Target, methyltransferase type 11 from Thermoanaerobacteraceae: MNYIEYFDSIAGEWDEIRKKYFDDDIRNIAIERSNIKNKGGLIVADIGTGSGFMALELSKYAREVVGIDVSDEMLKYAKQTAENAGINNIIFLKGSMEQIPIIDDSIDVVFSNMVLHHVENPFKGIMEIHRILKPGGMLIITDVMKHSSEWARFEMYDRWLGFNLEDIEKWLIHSNFKEILVKETGLYATAKSSKGEIAKTGIFIAKGIKE

Starting binder, a 70-residue minibinder: MKKASEEEIENIYRKIRLLFELFGNGKNLVEDSKITVEEVLEFYEEFKERGSGISEELLELAEKLKEKLK

This is the structural model for those sequences.
């Protein structure tokens, strides 16, 4: 089973799993950092949208939201949730961070929440985000900091056991982002292995501007 | 009832226009313009070889549009 098959298998349960894993406050922190509440007419993208956790909230402030995920079942669930809520300004598309199905210079703000640690080549993913952003556009990443819980590779299909903030900063620099900020949020992701091991891992936020 | 049906069709048009903007060559449809099922399928043909979920979304929108315009 690969990570796409895994997330397909849990899509109907993901909202309950996610609430145990990380707090809704990470969404609020990302949105505040982006300043989208004070702007109108924006097109925003949520890369790794999953069940639509970020996208559904973004729909309140953006003109249009594009939610992208590799999992067909996650997207199906997210579409149903948006329809049930009467939300009509989100489009959900299948795609990966390493090959985003969006043309150059088209998106005002890109959000990536808790997906980067599943990406085989995070640097390539960050470069793709830079490509699709408009000049002056912004990237916001929220993800887990470096940890040593090896069981996450096999039970959660993590490719990366979190990230050192220095590596995130280097990838943003080498992808030609400016006005870079990378810092701890003070929030934590908490997970429990099948054997009862508990990982409590800090969450970082990163921001960059495309010139 | 007529307003609700018109709103559903306009939402479909808006999504198709957004897909043109995000995946096309930049030639935009006029906002409020009507879009034919044939135009959506032509757009689908352009994108189906790009290897993404875009083609599935375009086919779904074309089917919805065809149903609502009957």
């Amino acid at each position: 089973m690969n990570y796409i098959e895994y997330f397909d298998s849990i899509a109907g349960e993901w909202d309950e799993i996610r609430k145990k894993y990380f707090d809704d406050d990470i969404r609020n922190i990302a949105i505040e950092r982006s300043n989208i509440k004070n702007k109108g007419g924006l097109i925003v993208a949520d890369i790794g949208t999953g069940s639509g956790f970020m996208a559904l909230e973004l729909s309140k402030y953006a003109r249009e939201v594009v939610g992208i995920d590799v999992s067909d079942e996650m997207l199906k669930y997210a579409k149903q949730t948006a329809e049930n809520a009467g939300i009509n300004n989100i489009i959900f598309l299948k795609g990966s961070m390493e090959q985003i199905p969006i043309i150059d210079d088209s998106i005002d703000v890109v959000f990536s929440n808790m997906v980067l640690h599943h990406v085989e080549n995070p640097f390539k993913g960050i470069m793709e985000i830079h490509r699709i952003l408009k000049p002056g556009g912004m990237l916001i990443i929220t993800d887990v900091m470096k940890h040593s819980s090896e069981w996450a590779r096999f039970e959660m299909y993590d490719r990366w056991l979190g990230f050192n903030l220095e590596d995130i900063e280097k990838w943003l620099i080498h992808s030609n982002f400016k006005e870079i900020l990378v810092k701890e949020t003070g929030l934590y992701a908490t997970a429990k292995s099948s054997k009862g091991e508990i990982a409590k891992t800090g969450i970082f936020i990163a921001k960059g501007i495309k010139e | 009832m007529k307003k609700a049906s018109e709103e559903e069709i306009e939402n479909i048009y808006r999504k198709i226009r957004l897909l043109f903007e995000l995946f096309g060559n930049g030639k935009n449809l006029v906002e409020d313009s009507k879009i034919t099922v044939e135009e959506v399928l032509e757009f689908y043909e352009e994108f189906k070889e790009r290897g993404s979920g875009i083609s599935e979304e375009l086919l779904e929108l074309a089917e919805k549009l065809k149903e609502k315009l009957k």

Every structure, contact and binding outcome below was computed; the outcomes reflect how good each interface was predicted to be, and no experiment stands behind them.

## Mutant 1: D32A

Our model estimated that D32A, made on the starting binder, diminished binding, so the starting binder stayed the working design. D32 sat in the loop after the binder's first helix and had no steady contact with the target. The replacement swapped a charged side chain for a small, uncharged one, and the model no longer settled on a reliable placement for the binder. Since D32 had touched nothing on the target, the contacts do not explain the drop.

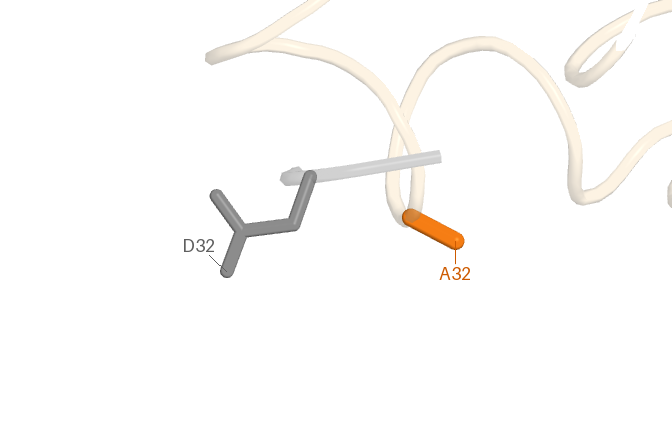
Close-up of D32A laid onto the earlier design's pose, with the old side chain in gray and the new one in orange; no target residue is near enough to be drawn. Only one of the repeated predictions is pictured each time, with dashes for its possible hydrogen bonds; some don't hold up in repeat predictions, and the text doesn't count them.

## Mutant 2: L18F and S33P

For L18F with S33P, predicted affinity showed a gain, and both replacements were carried into the working design. L18, on the first helix, had packed on the target's E64 and I91. F18 kept those two and added I43, V65 and V66. A larger, aromatic side chain probably suited this greasy patch better. S33P, in the loop, touched no target residue before or after, so its share is unknown. Elsewhere, L22 gained packing on the target's V66, while R14 lost its H-bond to the backbone of N88 and F23 lost its contact with I102.

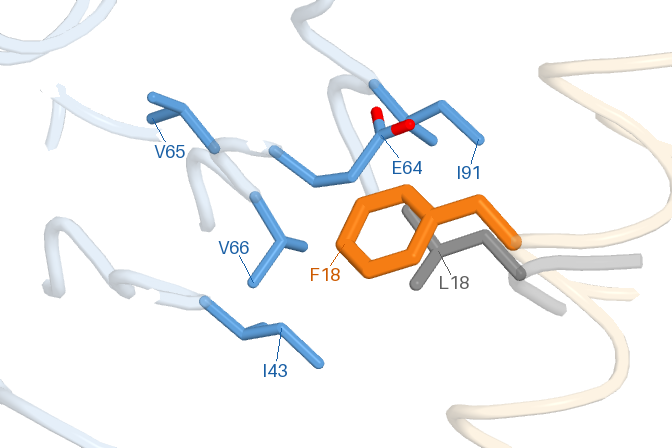
Close-up of L18F beside the target's I43, E64, V65, V66 and I91.

## Mutant 3: D32A, T36D and G53N

Versus the running best, the mutant with D32A, T36D and G53N was probably much the stronger binder, and it became the working design. Only position 53, in the loop before the third helix, met the target directly. G53 had merely brushed L93 and K94; N53 packed on L93, and its side chain made H-bonds to the backbone of F92 and K94. A polar amide plausibly suits an exposed strand backbone, which glycine, having no side chain, cannot reach in this way. A32 and D36 made no steady contact. Nearby, S52 gained an H-bond to the backbone of K94, while L19 lost its packing on L93. D32A had looked unfavorable alone, so its effect may depend on its surroundings, and the trio's gain cannot be divided among its members.

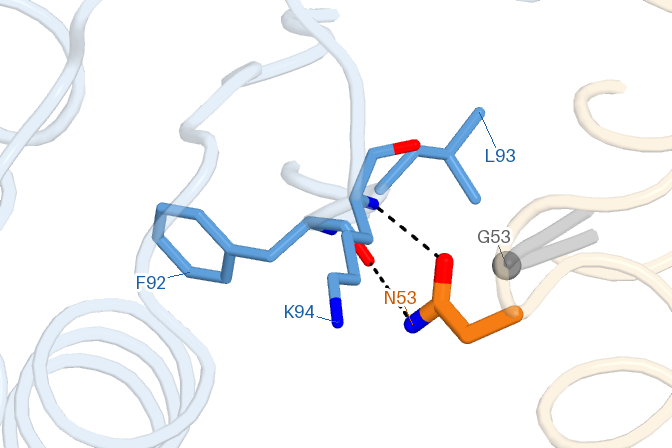
Close-up of G53N beside the target's F92, L93 and K94.

## Mutant 4: K3P, E21K and E46D

With K3P, E21K and E46D in place, binding was predicted to fall a long way, and the working design was kept. E21, on the first helix, had formed a salt bridge with the target's R63. K21 put a positive charge there instead, facing another positive charge, which is a likely source of trouble. K3 and E46 had no steady target contacts to lose. The model found no dependable placement for this mutant, so the three replacements cannot be told apart.

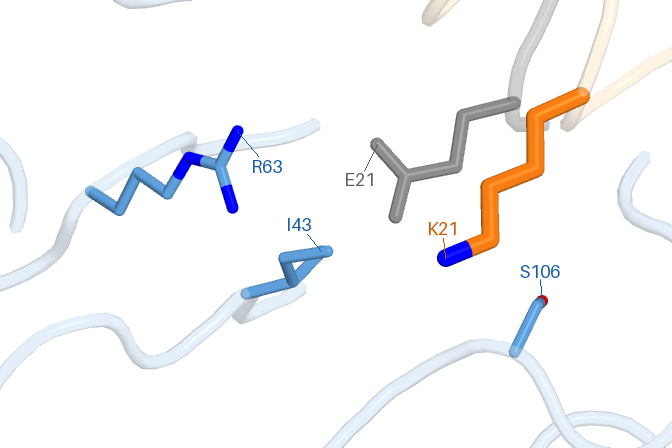
Close-up of E21K beside the target's I43, R63 and S106.

## Mutant 5: F20L

F20L in the binder, when compared with the running best, produced far looser predicted binding, and it was not kept. F20 lay on the first helix without touching the target, and L20 did not touch it either. Still, the whole pose shifted. P33 now packed on P101, and D36 packed on L93 and formed a salt bridge with K79; in exchange, K15 lost N88 and S52 lost its contacts with K94 and P101. These exchanges do not account for so large a drop. The lost aromatic ring may have mattered to the binder's own packing, but that is a guess.

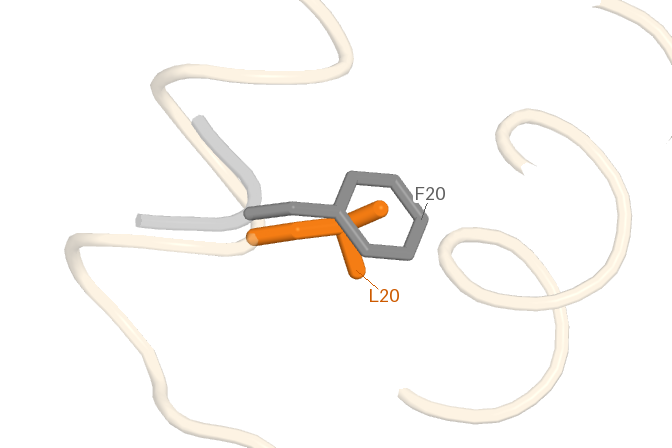
Close-up of F20L, with no target residue near enough to be drawn.

## Mutant 6: I12L, Y13A and E21K

Our model estimated that I12L, Y13A and E21K together diminished binding, and the working design stood. Neither I12 nor Y13 touched the target, before or after. At position 21 the salt bridge with the target's R63 gave way to two like charges close together, probably an unfavorable exchange. R14 also lost its packing on E64, and K15 its packing on N88. D36 gained a salt bridge with K79 and P33 gained packing on P101, yet the predicted result was still worse. With three replacements, the blame cannot be pinned on one.

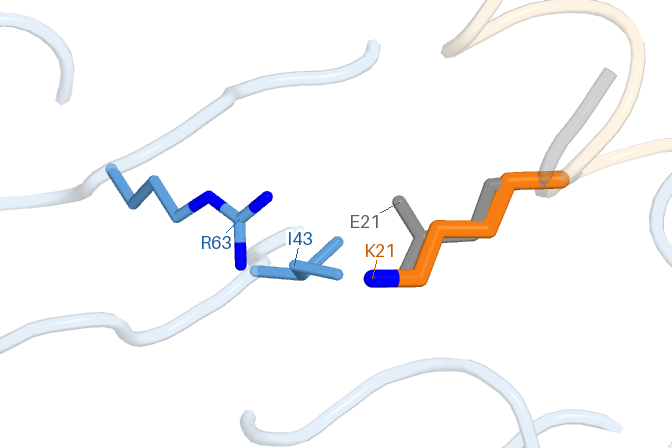
Close-up of E21K beside the target's I43 and R63.

## Mutant 7: L19Q, E21D and E57G

For L19Q, E21D and E57G, predicted affinity showed a large loss, and none of them was carried forward. L19 had packed on the target's I91, E21 had bridged to R63, and E57, on the third helix, had bridged to K79. The replacements put a polar side chain against a greasy residue, shortened one acid and removed another. Any of these could plausibly have weakened the interface. The mutant had no trustworthy pose, so their separate costs are unknown.

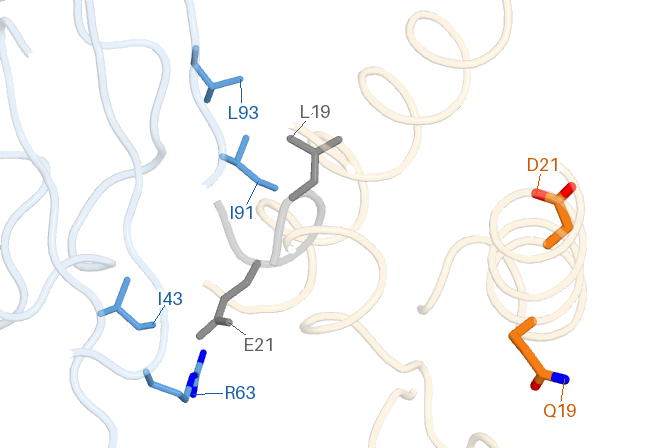
Close-up of L19Q and E21D laid onto the earlier design's pose, beside the target's I43, R63, I91 and L93.

## Mutant 8: E21K and V30P

Versus the running best, the mutant with E21K and V30P was probably much the weaker binder, and the working design was unchanged. E21K again gave up the salt bridge with the target's R63 for a matching positive charge, the likelier of the two problems. V30, in the loop after the first helix, had made no steady contact with the target. The model could not place this mutant with any assurance, so the part played by P30 stayed open.

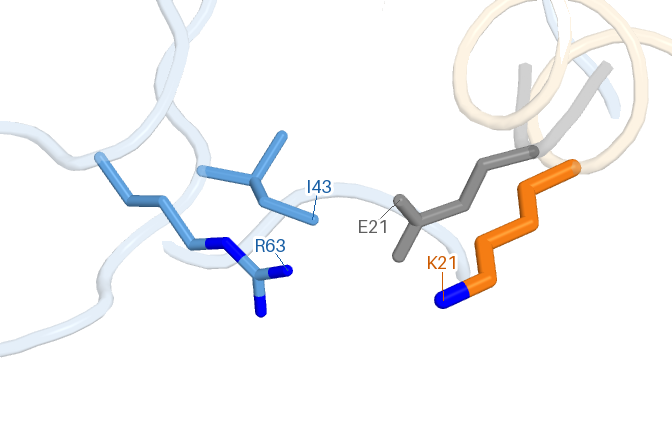
Close-up of E21K beside the target's I43 and R63.

## Mutant 9: N11Q, L22V and E60Q

With N11Q, L22V and E60Q in place, binding was predicted to fall sharply, and the working design was retained. N11 had packed on the target's N88. L22 had packed on V66 and I102, with its backbone H-bonded to the backbone of I103. E60, on the third helix, had formed a salt bridge with K79. Valine is smaller than leucine and glutamine carries no charge, so lost packing and a lost salt bridge are both reasonable suspects. No reliable pose emerged to separate them.

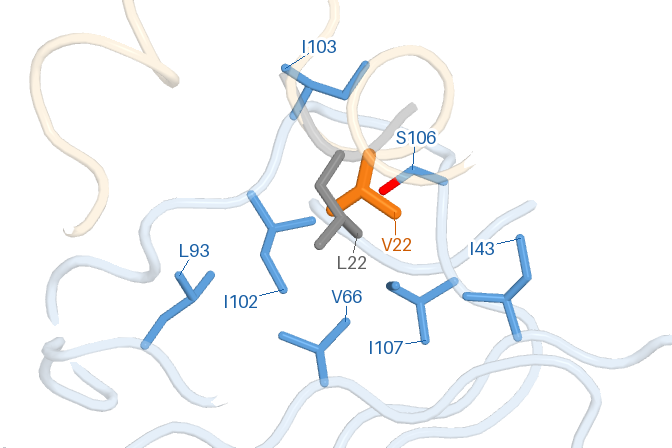
Close-up of L22V beside the target's I43, V66, L93, I102, I103, S106 and I107.

## Mutant 10: F43V and L61D

F43V with L61D in the binder, when compared with the running best, produced looser predicted binding, and neither was kept. F43, on the second helix, and L61, on the third, had no steady target contact before or after. V30 picked up packing on the target's P101, I102 and I103, while K15 lost N88 and S52 lost K94 and P101. The contacts do not settle the matter. Both replacements took away greasy bulk, and one added a charge, which may have disturbed the binder itself.

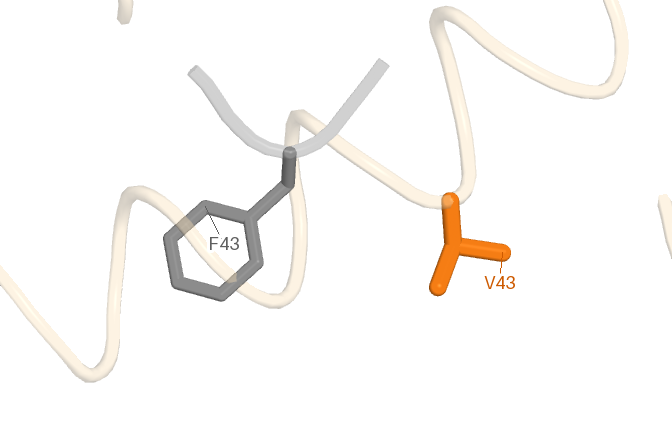
Close-up of F43V, with the old binder laid onto the new pose and no target residue near enough to be drawn.

## Mutant 11: K15N and N53D

Our model estimated that K15N and N53D together greatly diminished binding, so the working design stayed put. K15, on the first helix, had packed on the target's N88 and I91. N53 had packed on L93 and H-bonded to the backbone of F92 and K94. Asparagine is shorter than lysine, and aspartate placed a negative charge where a neutral amide had been; either change could have hurt. The mutant had no well-defined pose, and the two were not tried separately.

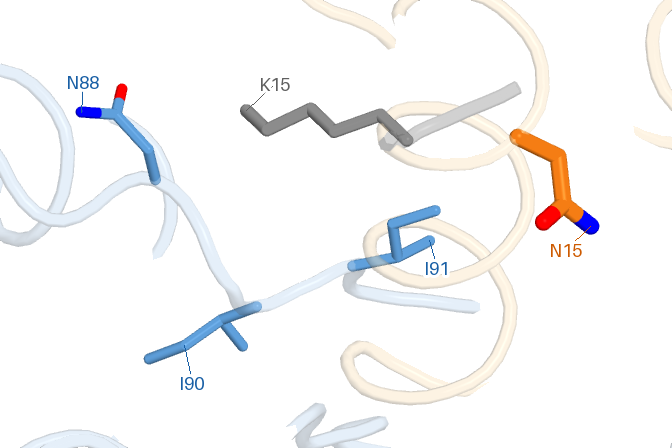
Close-up of K15N laid onto the earlier design's pose, beside the target's N88, I90 and I91.

## Mutant 12: L19E

For L19E, predicted affinity showed a large loss, and the replacement was dropped. L19, on the first helix, had packed on the target's I91. Glutamate brought a negative charge to that greasy contact, a poor match in character, and the model found no convincing pose. As the only replacement made, it ties the predicted drop to this position.

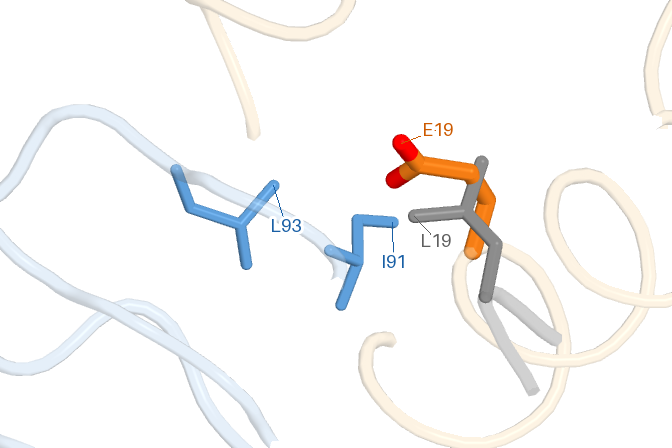
Close-up of L19E beside the target's I91 and L93.

## Mutant 13: V30P and I35K

Versus the running best, the mutant with V30P and I35K was probably the stronger binder, and it became the working design. V30 had made no steady contact, whereas P30 packed on the target's P101. Next to it, P33 gained packing on L93 and P101, and A32 on K94. The rigid, greasy proline may suit this patch. K35, on the second helix, touched nothing on the target, so its contribution is unclear. K15 lost N88, and S52 lost K94 and P101. V30P had also been present in the poorly predicted mutant with E21K, so its value seems to depend on what accompanies it.

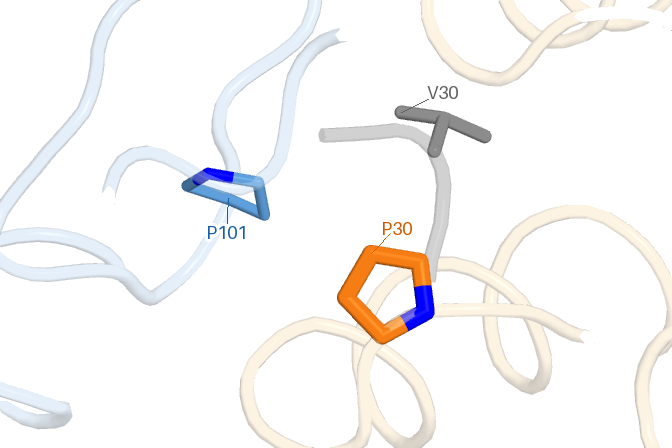
Close-up of V30P beside the target's P101, with the old binder laid onto the new pose.

## Mutant 14: E21D and L22M

With E21D and L22M in place, binding was predicted to fall steeply, and the working design was kept. D21 lost the salt bridge with the target's R63 and only grazed I103; its shorter side chain is a plausible reason. M22 kept the backbone H-bond with I103 and the packing on I102, and gained S106, but lost V66. F18 also lost I43 and V65. The two replacements were not separated.

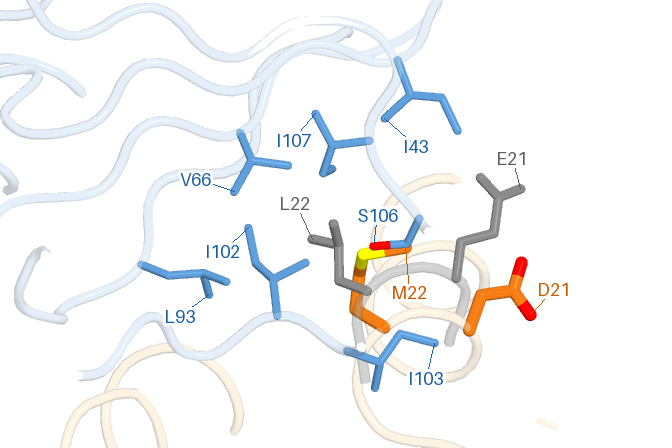
Close-up of E21D and L22M beside the target's I43, V66, L93, I102, I103, S106 and I107.

## Mutant 15: F23M

F23M in the binder, when compared with the running best, produced much looser predicted binding, and it was not carried forward. F23, near the end of the first helix, had packed on the target's L93 and P101; M23 kept only L93. Methionine is greasy too but has no aromatic ring, which may be what this spot missed.

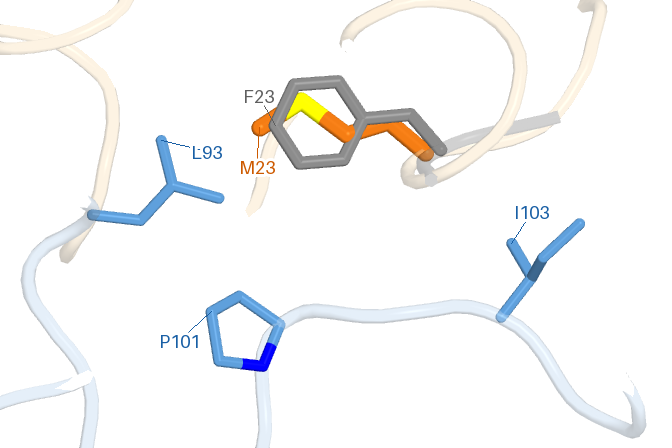
Close-up of F23M beside the target's L93, P101 and I103.

## Mutant 16: L22R

Our model estimated that L22R strongly diminished binding, and the working design remained in place. L22 had packed on the target's V66 and I102, besides its backbone H-bond with I103. Arginine brought a positive charge into these greasy surroundings, probably an unwelcome one, and no steady pose resulted.

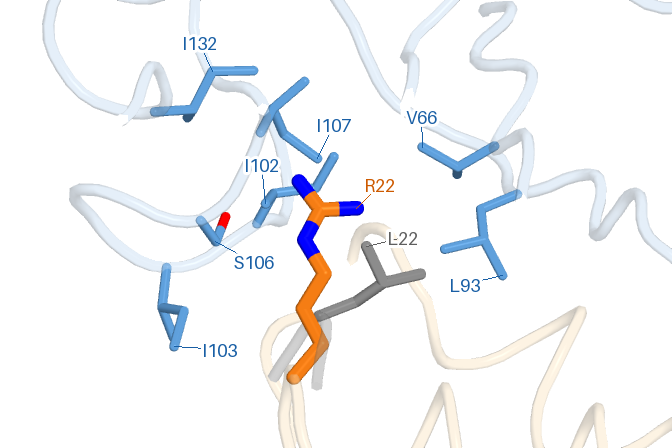
Close-up of L22R laid onto the earlier design's pose, beside the target's V66, L93, I102, I103, S106, I107 and I132.

## Mutant 17: L29V

For L29V, predicted affinity showed a gain, and the replacement was carried into the working design. Position 29, in the loop after the first helix, touched no target residue as leucine or as valine. Around it, L19 gained packing on the target's L93 and K27 on I103, while A32 lost K94. The slightly smaller side chain may have let the neighborhood resettle, but the contacts offer only a partial explanation.

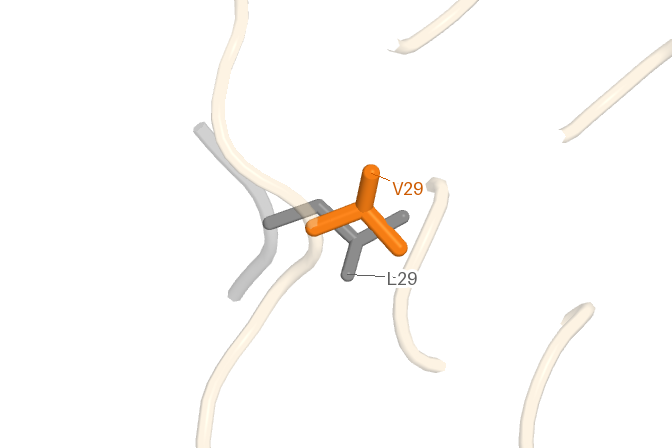
Close-up of L29V, with no target residue near enough to be drawn.

## The final design

The mutant with L29V ended as the best design overall, and was predicted to bind far better than the starting binder. It carried L18F, L29V, V30P, D32A, S33P, I35K, T36D and G53N.

Final binder: MKKASEEEIENIYRKIRFLFELFGNGKNVPEAPKKDVEEVLEFYEEFKERGSNISEELLELAEKLKEKLK

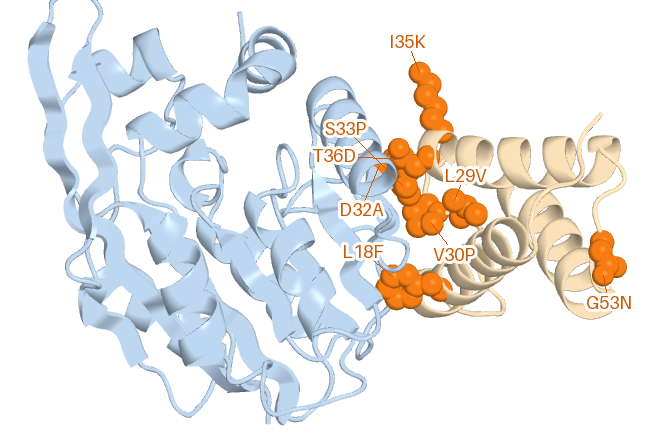
The whole final complex, with the target in pale blue, the binder in pale orange, and the side chains that differ from the start shown as orange spheres.

## What this target wants from a binder

The predictions favor a first helix that lays greasy side chains on the target's strands. Position 18 did well as phenylalanine, against I43, V65, V66 and I91, though S33P arrived with it. Position 19 should stay greasy against I91 and L93: glutamate alone was predicted to be far worse, and glutamine fared badly in company. Position 22 favors leucine, against V66 and I102; arginine failed alone, and valine and methionine failed alongside other replacements. Position 23 favors phenylalanine over methionine.

Position 21 favors glutamate, facing R63. Lysine and aspartate there always appeared in mutants predicted to be worse, though never alone. D36 and E39 both met K79 through salt bridges in the final model, but neither contact was tested separately.

In the loop, prolines at 30 and 33 packed on P101, and each came in with a partner. N53 joined in a strongly favored trio, yet its contacts were absent from the final model, so its lasting role is uncertain.

The things to avoid are charges at positions 19 and 22 and a positive charge facing R63. Care is also due at positions that never touch the target: F20L alone was predicted to be far worse.